The starting design is a 71-residue minibinder against an arsenic metallochaperone ArsD family protein from Carnobacteriaceae. All structures here are computed, and each change in binding is a model's prediction rather than a measurement.

Target: MKIEVFDKLVNETDDFDTRQEVQRVELILEGLGSLDSFETAYVVYGKDVFPEKVETLINEQTNNILPLTYIDDVLVKQSAHLTNEEFITHSGIEFSIEEEHEHDCNGGCCCGHHH

Starting design: NSYEELKKNSIIYMIKGISRKKAKKLFKRKKKKFKKLKKEEENAELFADLLEIRAGGETYYILKFKIYKKQ

Co-folded model of the target and the binder:
């Protein structure tokens, strides 16, 4: 199975939730791509070369369609990333993620709030 | 040169053949190490994730760490 995600460049100027979502997606792609039957890629607009089919789609509908997820060359999601459950459903691979981002605020604050 | 890679990219550890308890212990140890590196960069933020995958009757653990410099 081939899973390709096409996304905008995300860096330190983007908000926490955006950075966390990219971290999650990259982690899942790395995890699935470690399995012999999977080929995965995370492809960044303006940094990596996009396939012509993707460039055509962006030209028609602008960058607002990013992120895009293709599975076996079929577009399955646009304008949002797959959820963990959607990744599990499409791949047939069960996984779970335990997230512990950084210092929760000022050394003890993220005691219960999102991000 | 893991430090420089962590500042530019993610650092990923792939582990199999260990228990969940050992995997979580290793994850916390690595996280503590990278928190120490983050502290030297006052405006930095550490992302740390543990992925558990069950495939083919085996369990794999993937640990991912990344530092963003806050603005």
């Amino acid at each position: 199975m081939k899973i390709e995600v096409f996304d905008k460049l995300v860096n330190e100027t983007d908000d926490f939730d955006t950075r966390q979502e990219v971290q999650r997606v990259e982690l899942i792609l790395e995890g699935l791509g470690s399995l012999d039957s999977f080929e995965t890629a995370y492809v960044v607009y303006g940094k990596d070369v996009f396939p012509e089919k993707v460039e055509t789609l962006i030209n028609e509908q602008t960058n607002n369609i990013l992120p895009l997820t293709y599975i076996d060359d079929v577009l399955v999601k646009q304008s949002a990333h797959l959820t963990n459950e959607e990744f599990i459903t499409h791949s047939g691979i069960e996984f779970s993620i335990e997230e512990e981002h950084e210092h929760d605020c000022n050394g003890g604050c993220c005691c219960g709030h999102h991000h | 040169n893991s430090y420089e890679e962590l500042k530019k990219n993610s650092i990923i550890y792939m582990i199999k053949g260990i228990s969940r308890k050992k995997a979580k212990k290793l994850f916390k140890r690595k996280k503590k190490k990278f928190k120490k590196l983050k502290k030297e960069e006052e405006n930095a933020e550490l992302f740390a994730d543990l992925l558990e995958i069950r495939a083919g009757g085996e369990t794999y653990y993937i640990l991912k760490f990344k530092i963003y410099k806050k603005q």

The binder's second strand lies alongside a target strand, with L46, A48, L50, E52 and R54 forming backbone hydrogen bonds to target E102, E100, E98, S96 and E94, respectively. Binder F47, L51, I53 and A55 pack against the neighboring helical surface, as do Y60, I62 and K64 from the third strand. Lysines on the binder's second helix face the glutamates of the target strand. Each mutant is compared with the baseline, the best design up to that point.

## Mutant 1: position 62

I62F increases predicted affinity. The third-strand isoleucine packs against target L27 and G31, whereas phenylalanine covers G31 and S34. Glycine leaves a shallow patch on the target helix, which a flat ring plausibly fills better than a branched side chain. I62F enters the baseline.

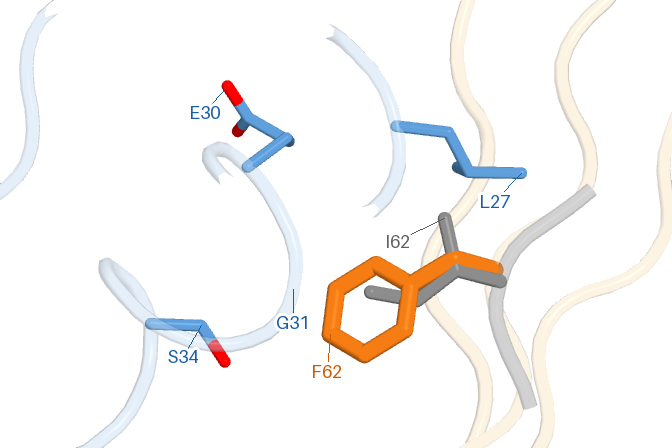
I62F near target L27, E30, G31 and S34, with the old side chain gray, the new one orange and target residues blue. Throughout, dashed lines are the polar contacts of just the one model drawn; some don't hold up in repeat predictions, and the text doesn't count them.

## Mutant 2: positions 55 and 71

With A55I+Q71H, predicted affinity decreases sharply. No reliable bound arrangement emerges, so the new contacts are unknown. In the baseline, A55 on the second strand rests against target L35 and I93, and the terminal Q71 touches target T13. Isoleucine may crowd the alanine's site, but either edit could be responsible.

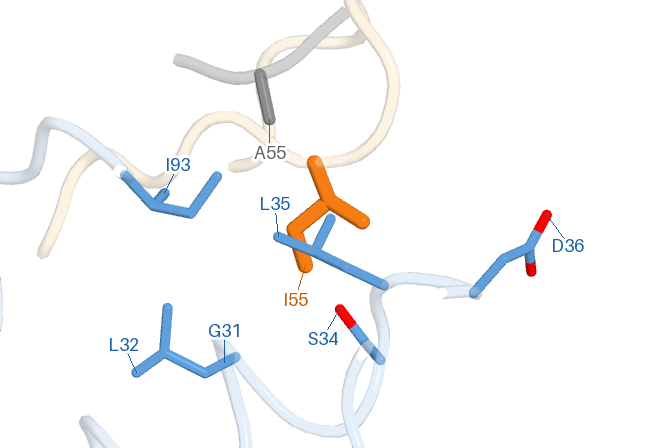
A55I, overlaid on the earlier design's pose, with target G31, L32, S34, L35, D36 and I93.

## Mutant 3: positions 55 and 62

Predicted affinity decreases for A55M+F62N. Methionine keeps the alanine's contacts with target L35 and I93, while asparagine only grazes the helix around target G31 and S34. Replacing the ring with a small polar group is the likelier cause, although the edits are not separated.

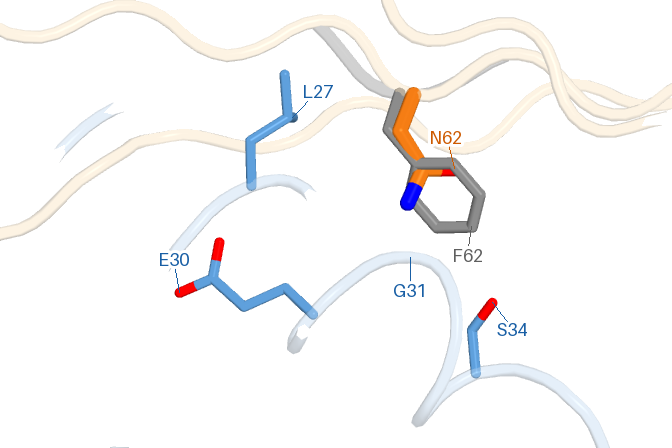
F62N beside target L27, E30, G31 and S34.

## Mutant 4: positions 47 and 54

F47Y+R54Y brings a large decrease in predicted affinity, and the complex cannot be modelled with confidence. Both edits lie on the pairing strand. Baseline F47 nestles among target F16, R19, Q20, Q23 and H101, where an added hydroxyl might not fit. R54 binds target E94 through its backbone, which tyrosine could also do, but the loss of positive charge may matter.

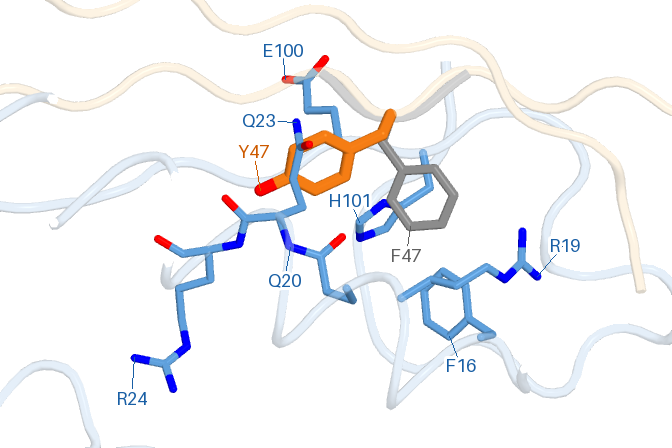
F47Y, overlaid on the earlier design's pose, among target F16, R19, Q20, Q23, R24, E100 and H101.

## Mutant 5: positions 49 and 64

The mutant D49N+K64R shows increased predicted affinity. D49, on the pairing strand, hydrogen-bonds to target Q20 and Q23 but sits close to the like-charged E99. Asparagine gives up those bonds and the repulsion, and packs on target L27 and E99. On the third strand, K64 forms a salt bridge with target E26, whereas arginine's broader charged group reaches both E26 and E30. Each edit suits an acidic surface, and both are carried forward, their separate shares unknown.

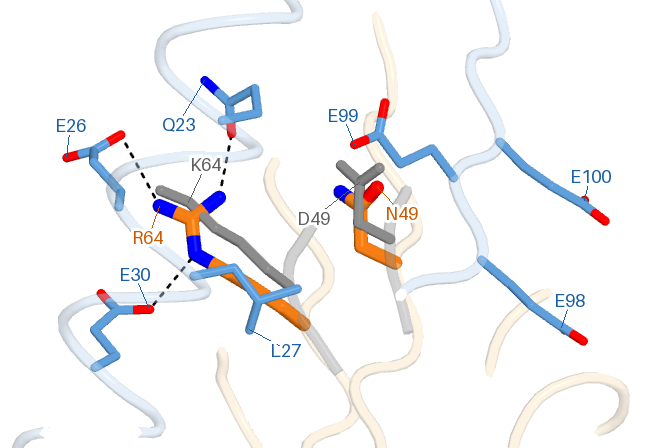
D49N+K64R with target Q23, E26, L27, E30, E98, E99 and E100.

## Mutant 6: positions 1, 24 and 70

For N1E+K24L+K70R, predicted affinity decreases substantially. Leucine removes the salt bridge from the binder's second helix to target E98, and E1 adds negative charge without a stable contact. In the terminal loop, R70 trades a faint contact with target E12 for a hydrogen bond to H103. Losing positive charge against an acidic partner may outweigh that gain, even though binder R20 now reaches target E98.

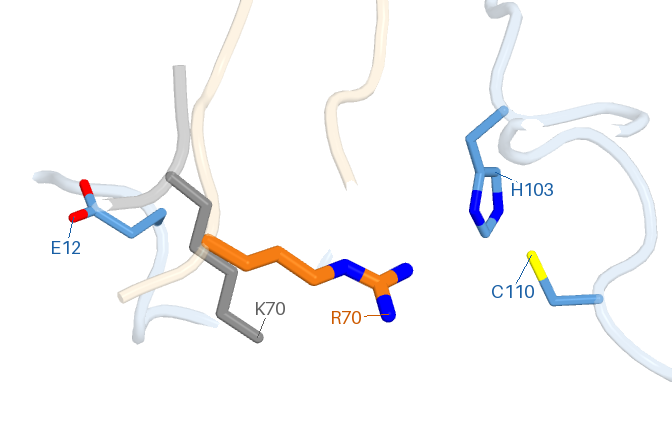
K70R near target E12, H103 and C110.

## Mutant 7: position 42

E42P alone causes a large decrease in predicted affinity. Neither residue holds a lasting contact with the target from this loop, so the effect appears indirect. Proline restricts the backbone just before the pairing strand and may distort the turn. Consistent with this, nearby binder K38 loses its salt bridge to target D104, and binder L46 stops packing on target E102.

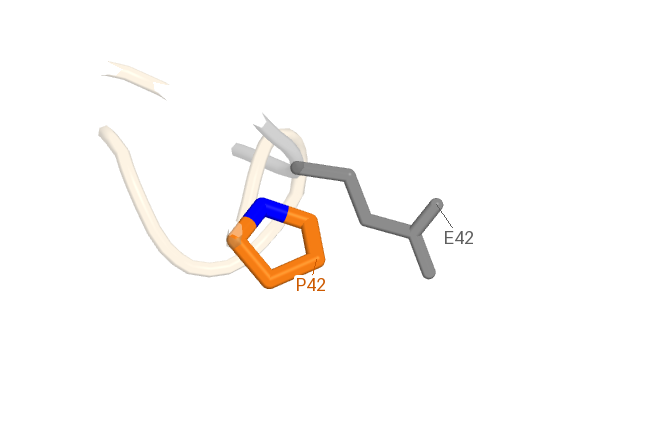
E42P, with no target residue close enough to be drawn.

## Mutant 8: positions 44 and 60

A44S+Y60Q decreases predicted affinity. Near the start of the pairing strand, alanine scarcely meets the target, while serine makes a backbone hydrogen bond with target D104. On the third strand, however, glutamine largely gives up the tyrosine's packing against target L35. Uncovering this hydrophobic residue probably costs more than the new bond returns.

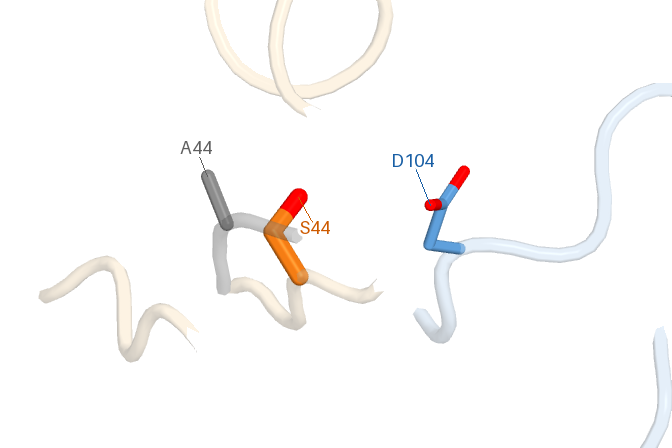
A44S next to target D104.

## Mutant 9: positions 38 and 50

Predicted affinity is essentially unchanged by K38M+L50F. On the second helix, methionine exchanges the lysine's salt bridge with target D104 for broader packing on E102 and H103. F50 retains the leucine's backbone bond and packing with target E98. Gains and losses may cancel, and the baseline stays as it is.

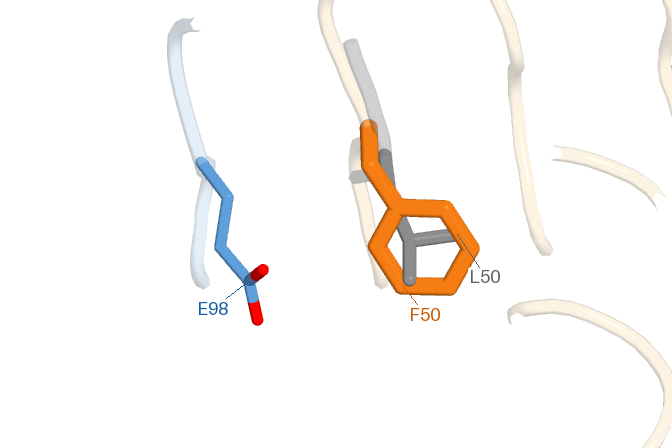
L50F next to target E98.

## Mutant 10: positions 14 and 44

With M14K+A44S, predicted affinity decreases. First-strand residue 14 only brushes target S34 as either methionine or lysine, and this time S44 makes no backbone bond to target D104. Binder R64 loses its bridge to target E30, but contacts at the edited sites do not explain the result.

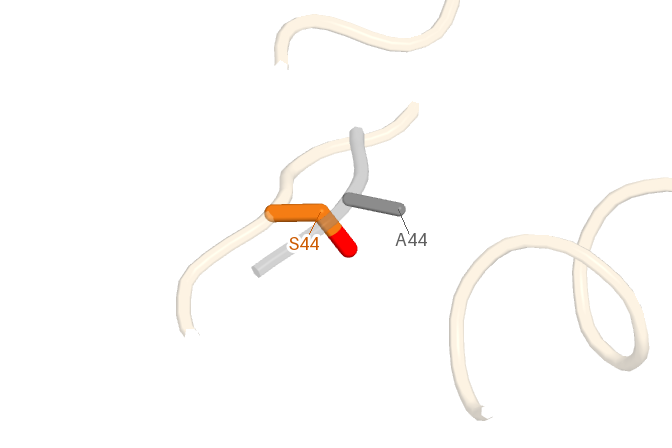
A44S, with no target residue within drawing range.

## Mutant 11: positions 47 and 68

A large decrease in predicted affinity follows F47V+Y68L. Valine barely reaches the site that F47 fills among target R19, Q20, Q23 and H101. On the third strand, leucine touches target F16 but cannot make the tyrosine's hydrogen bond to Q23. The salt bridge from binder E45 to target R19 also disappears. Removing two rings probably leaves this region poorly packed, though neither is tested alone.

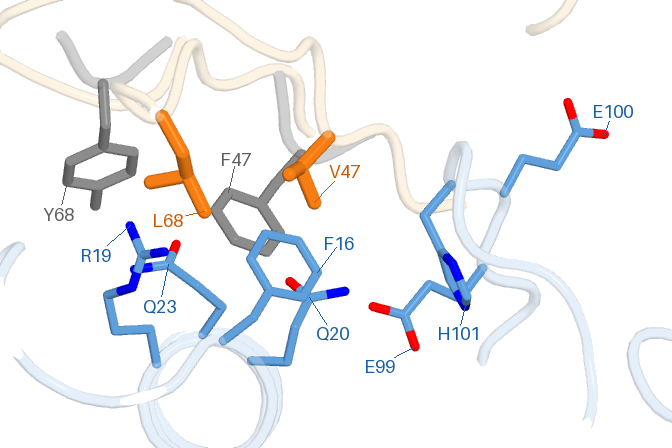
F47V+Y68L among target F16, R19, Q20, Q23, E99, E100 and H101.

## Mutant 12: position 24

K24R decreases predicted affinity. Arginine preserves the helix's salt bridge to target E98, so the local contacts offer no explanation. Elsewhere, binder L50 stops packing on target E98 and binder R64 loses target E30, which may reflect a small shift in the fit.

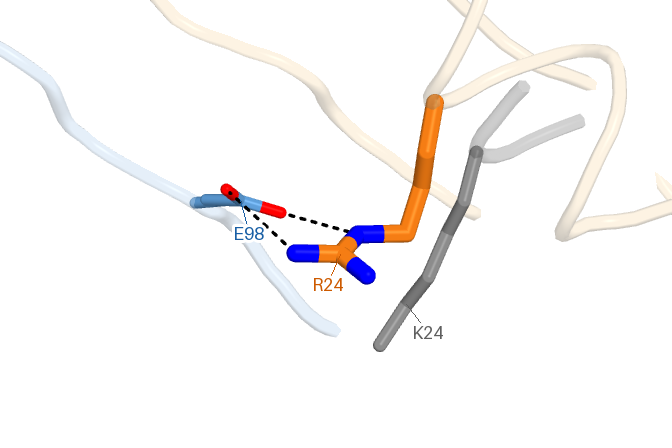
K24R facing target E98.

## Mutant 13: positions 38, 44 and 70

Predicted affinity increases with K38M+A44S+K70L. M38 gives up a salt bridge but lies across target E102, H103 and D104, and S44 extends the backbone pairing to D104. Where K70 barely meets target E12, leucine packs on both E12 and H103. Binder N43 also gains a hydrogen bond to target H103. Together the edits appear to enclose this end of the target strand, and all three join the baseline.

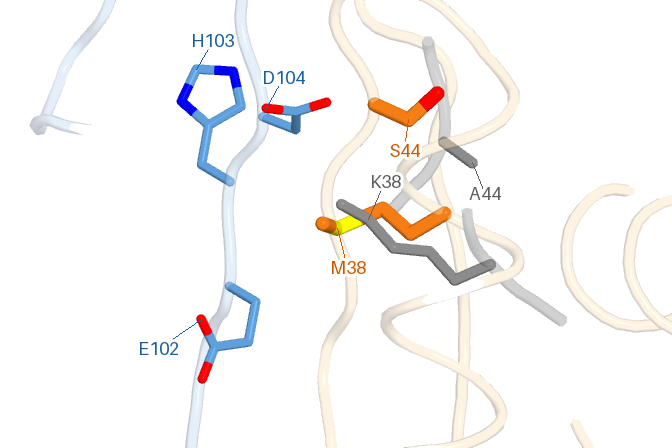
K38M+A44S with target E102, H103 and D104.

## Mutant 14: position 38

The reversion M38K decreases predicted affinity. Lysine touches only target H103, rather than spanning E102 to D104, and does not recover its earlier salt bridge. Binder N43 and L70 also lose their hold on target H103. This single edit shows that methionine contributes in the present background, probably by supporting the surrounding packing.

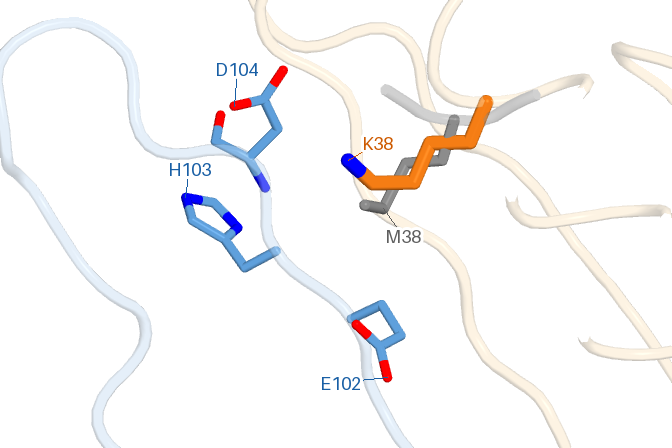
M38K beside target E102, H103 and D104.

## Mutant 15: positions 7 and 50

K7R+L50F yields an increase in predicted affinity. Residue 7, on the first helix, has no persistent target contact before or after, and F50 bonds and packs with target E98 as leucine does. Binder R20 gains a salt bridge to target E98, but that bridge also appears in mutants that do not improve, so the cause remains unclear. Both edits are retained.

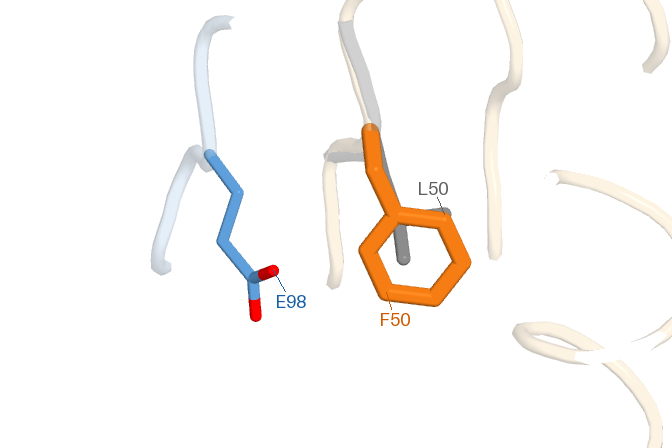
L50F alongside target E98.

## Mutant 16: positions 31 and 62

For K31A+F62I, predicted affinity decreases. Alanine removes the salt bridges from the binder's second helix to target E100 and E102. Isoleucine returns to target L27 and G31, giving up the ring's contact with S34. This agrees with mutant 1, although the cost of losing the lysine cannot be separated out.

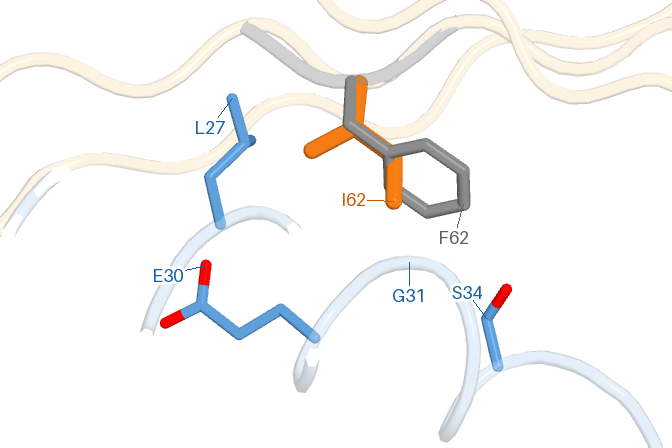
F62I near target L27, E30, G31 and S34.

## Mutant 17: positions 24 and 28

K24R+K28R leaves predicted affinity about the same. On the second helix, R24 bridges target E100 as well as E98, while R28 just reaches E100, which the lysine does not steadily contact. Binder K31 already pairs with that glutamate, so further partners may add little. Neither edit is kept.

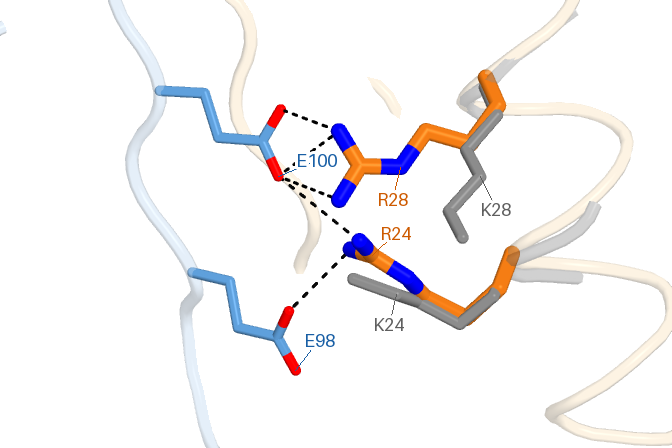
K24R+K28R facing target E98 and E100.

## The resulting design

The best design overall is mutant 15, which carries K7R+K38M+A44S+D49N+L50F+I62F+K64R+K70L. Its interface is modelled with confidence, and its predicted affinity is greatly increased over the start.

Final design: NSYEELRKNSIIYMIKGISRKKAKKLFKRKKKKFKKLMKEEENSELFANFLEIRAGGETYYFLRFKIYKLQ

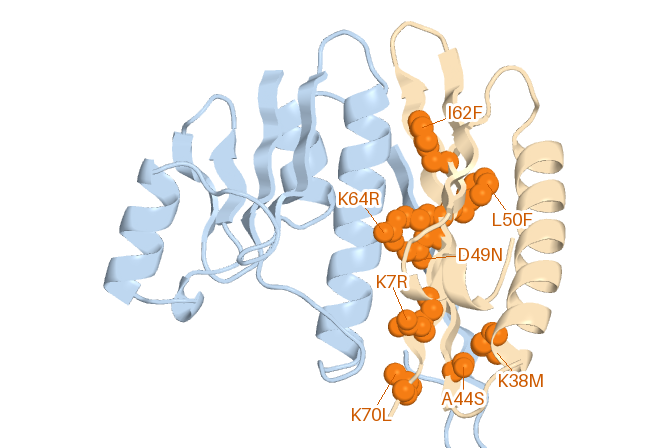
The final complex, with the target pale blue, the binder pale orange and side chains that differ from the start as orange spheres.

The predictions favor a binder strand paired along target E94 to D104, with proline avoided at binder position 42 in the preceding loop. Around target H103, they favor nonpolar packing from binder M38 and L70, together with S44, whose individual contribution is uncertain.

Against the target's helical surface, the favored binder residues are F47 in the site around Q20 and Q23, F62 over G31 and S34, Y60 on L35, and Y68 bonded to Q23. Binder L51, I53 and a small A55 complete the hydrophobic contact. Mutants that replace these rings or enlarge A55 all have lower predicted affinity, although each carries another edit.

For the target's glutamates, the predictions favor positive partners: binder R20, K24, K31 and K35 along E98 to E102, and R64 between E26 and E30. Neutral N49 is preferred opposite target E99, at least in combination with R64. Removing charge at binder positions 24 and 31 is best avoided, yet swapping in arginine at 24 brings no predicted gain, and at 38 a well-packed methionine is favored over lysine.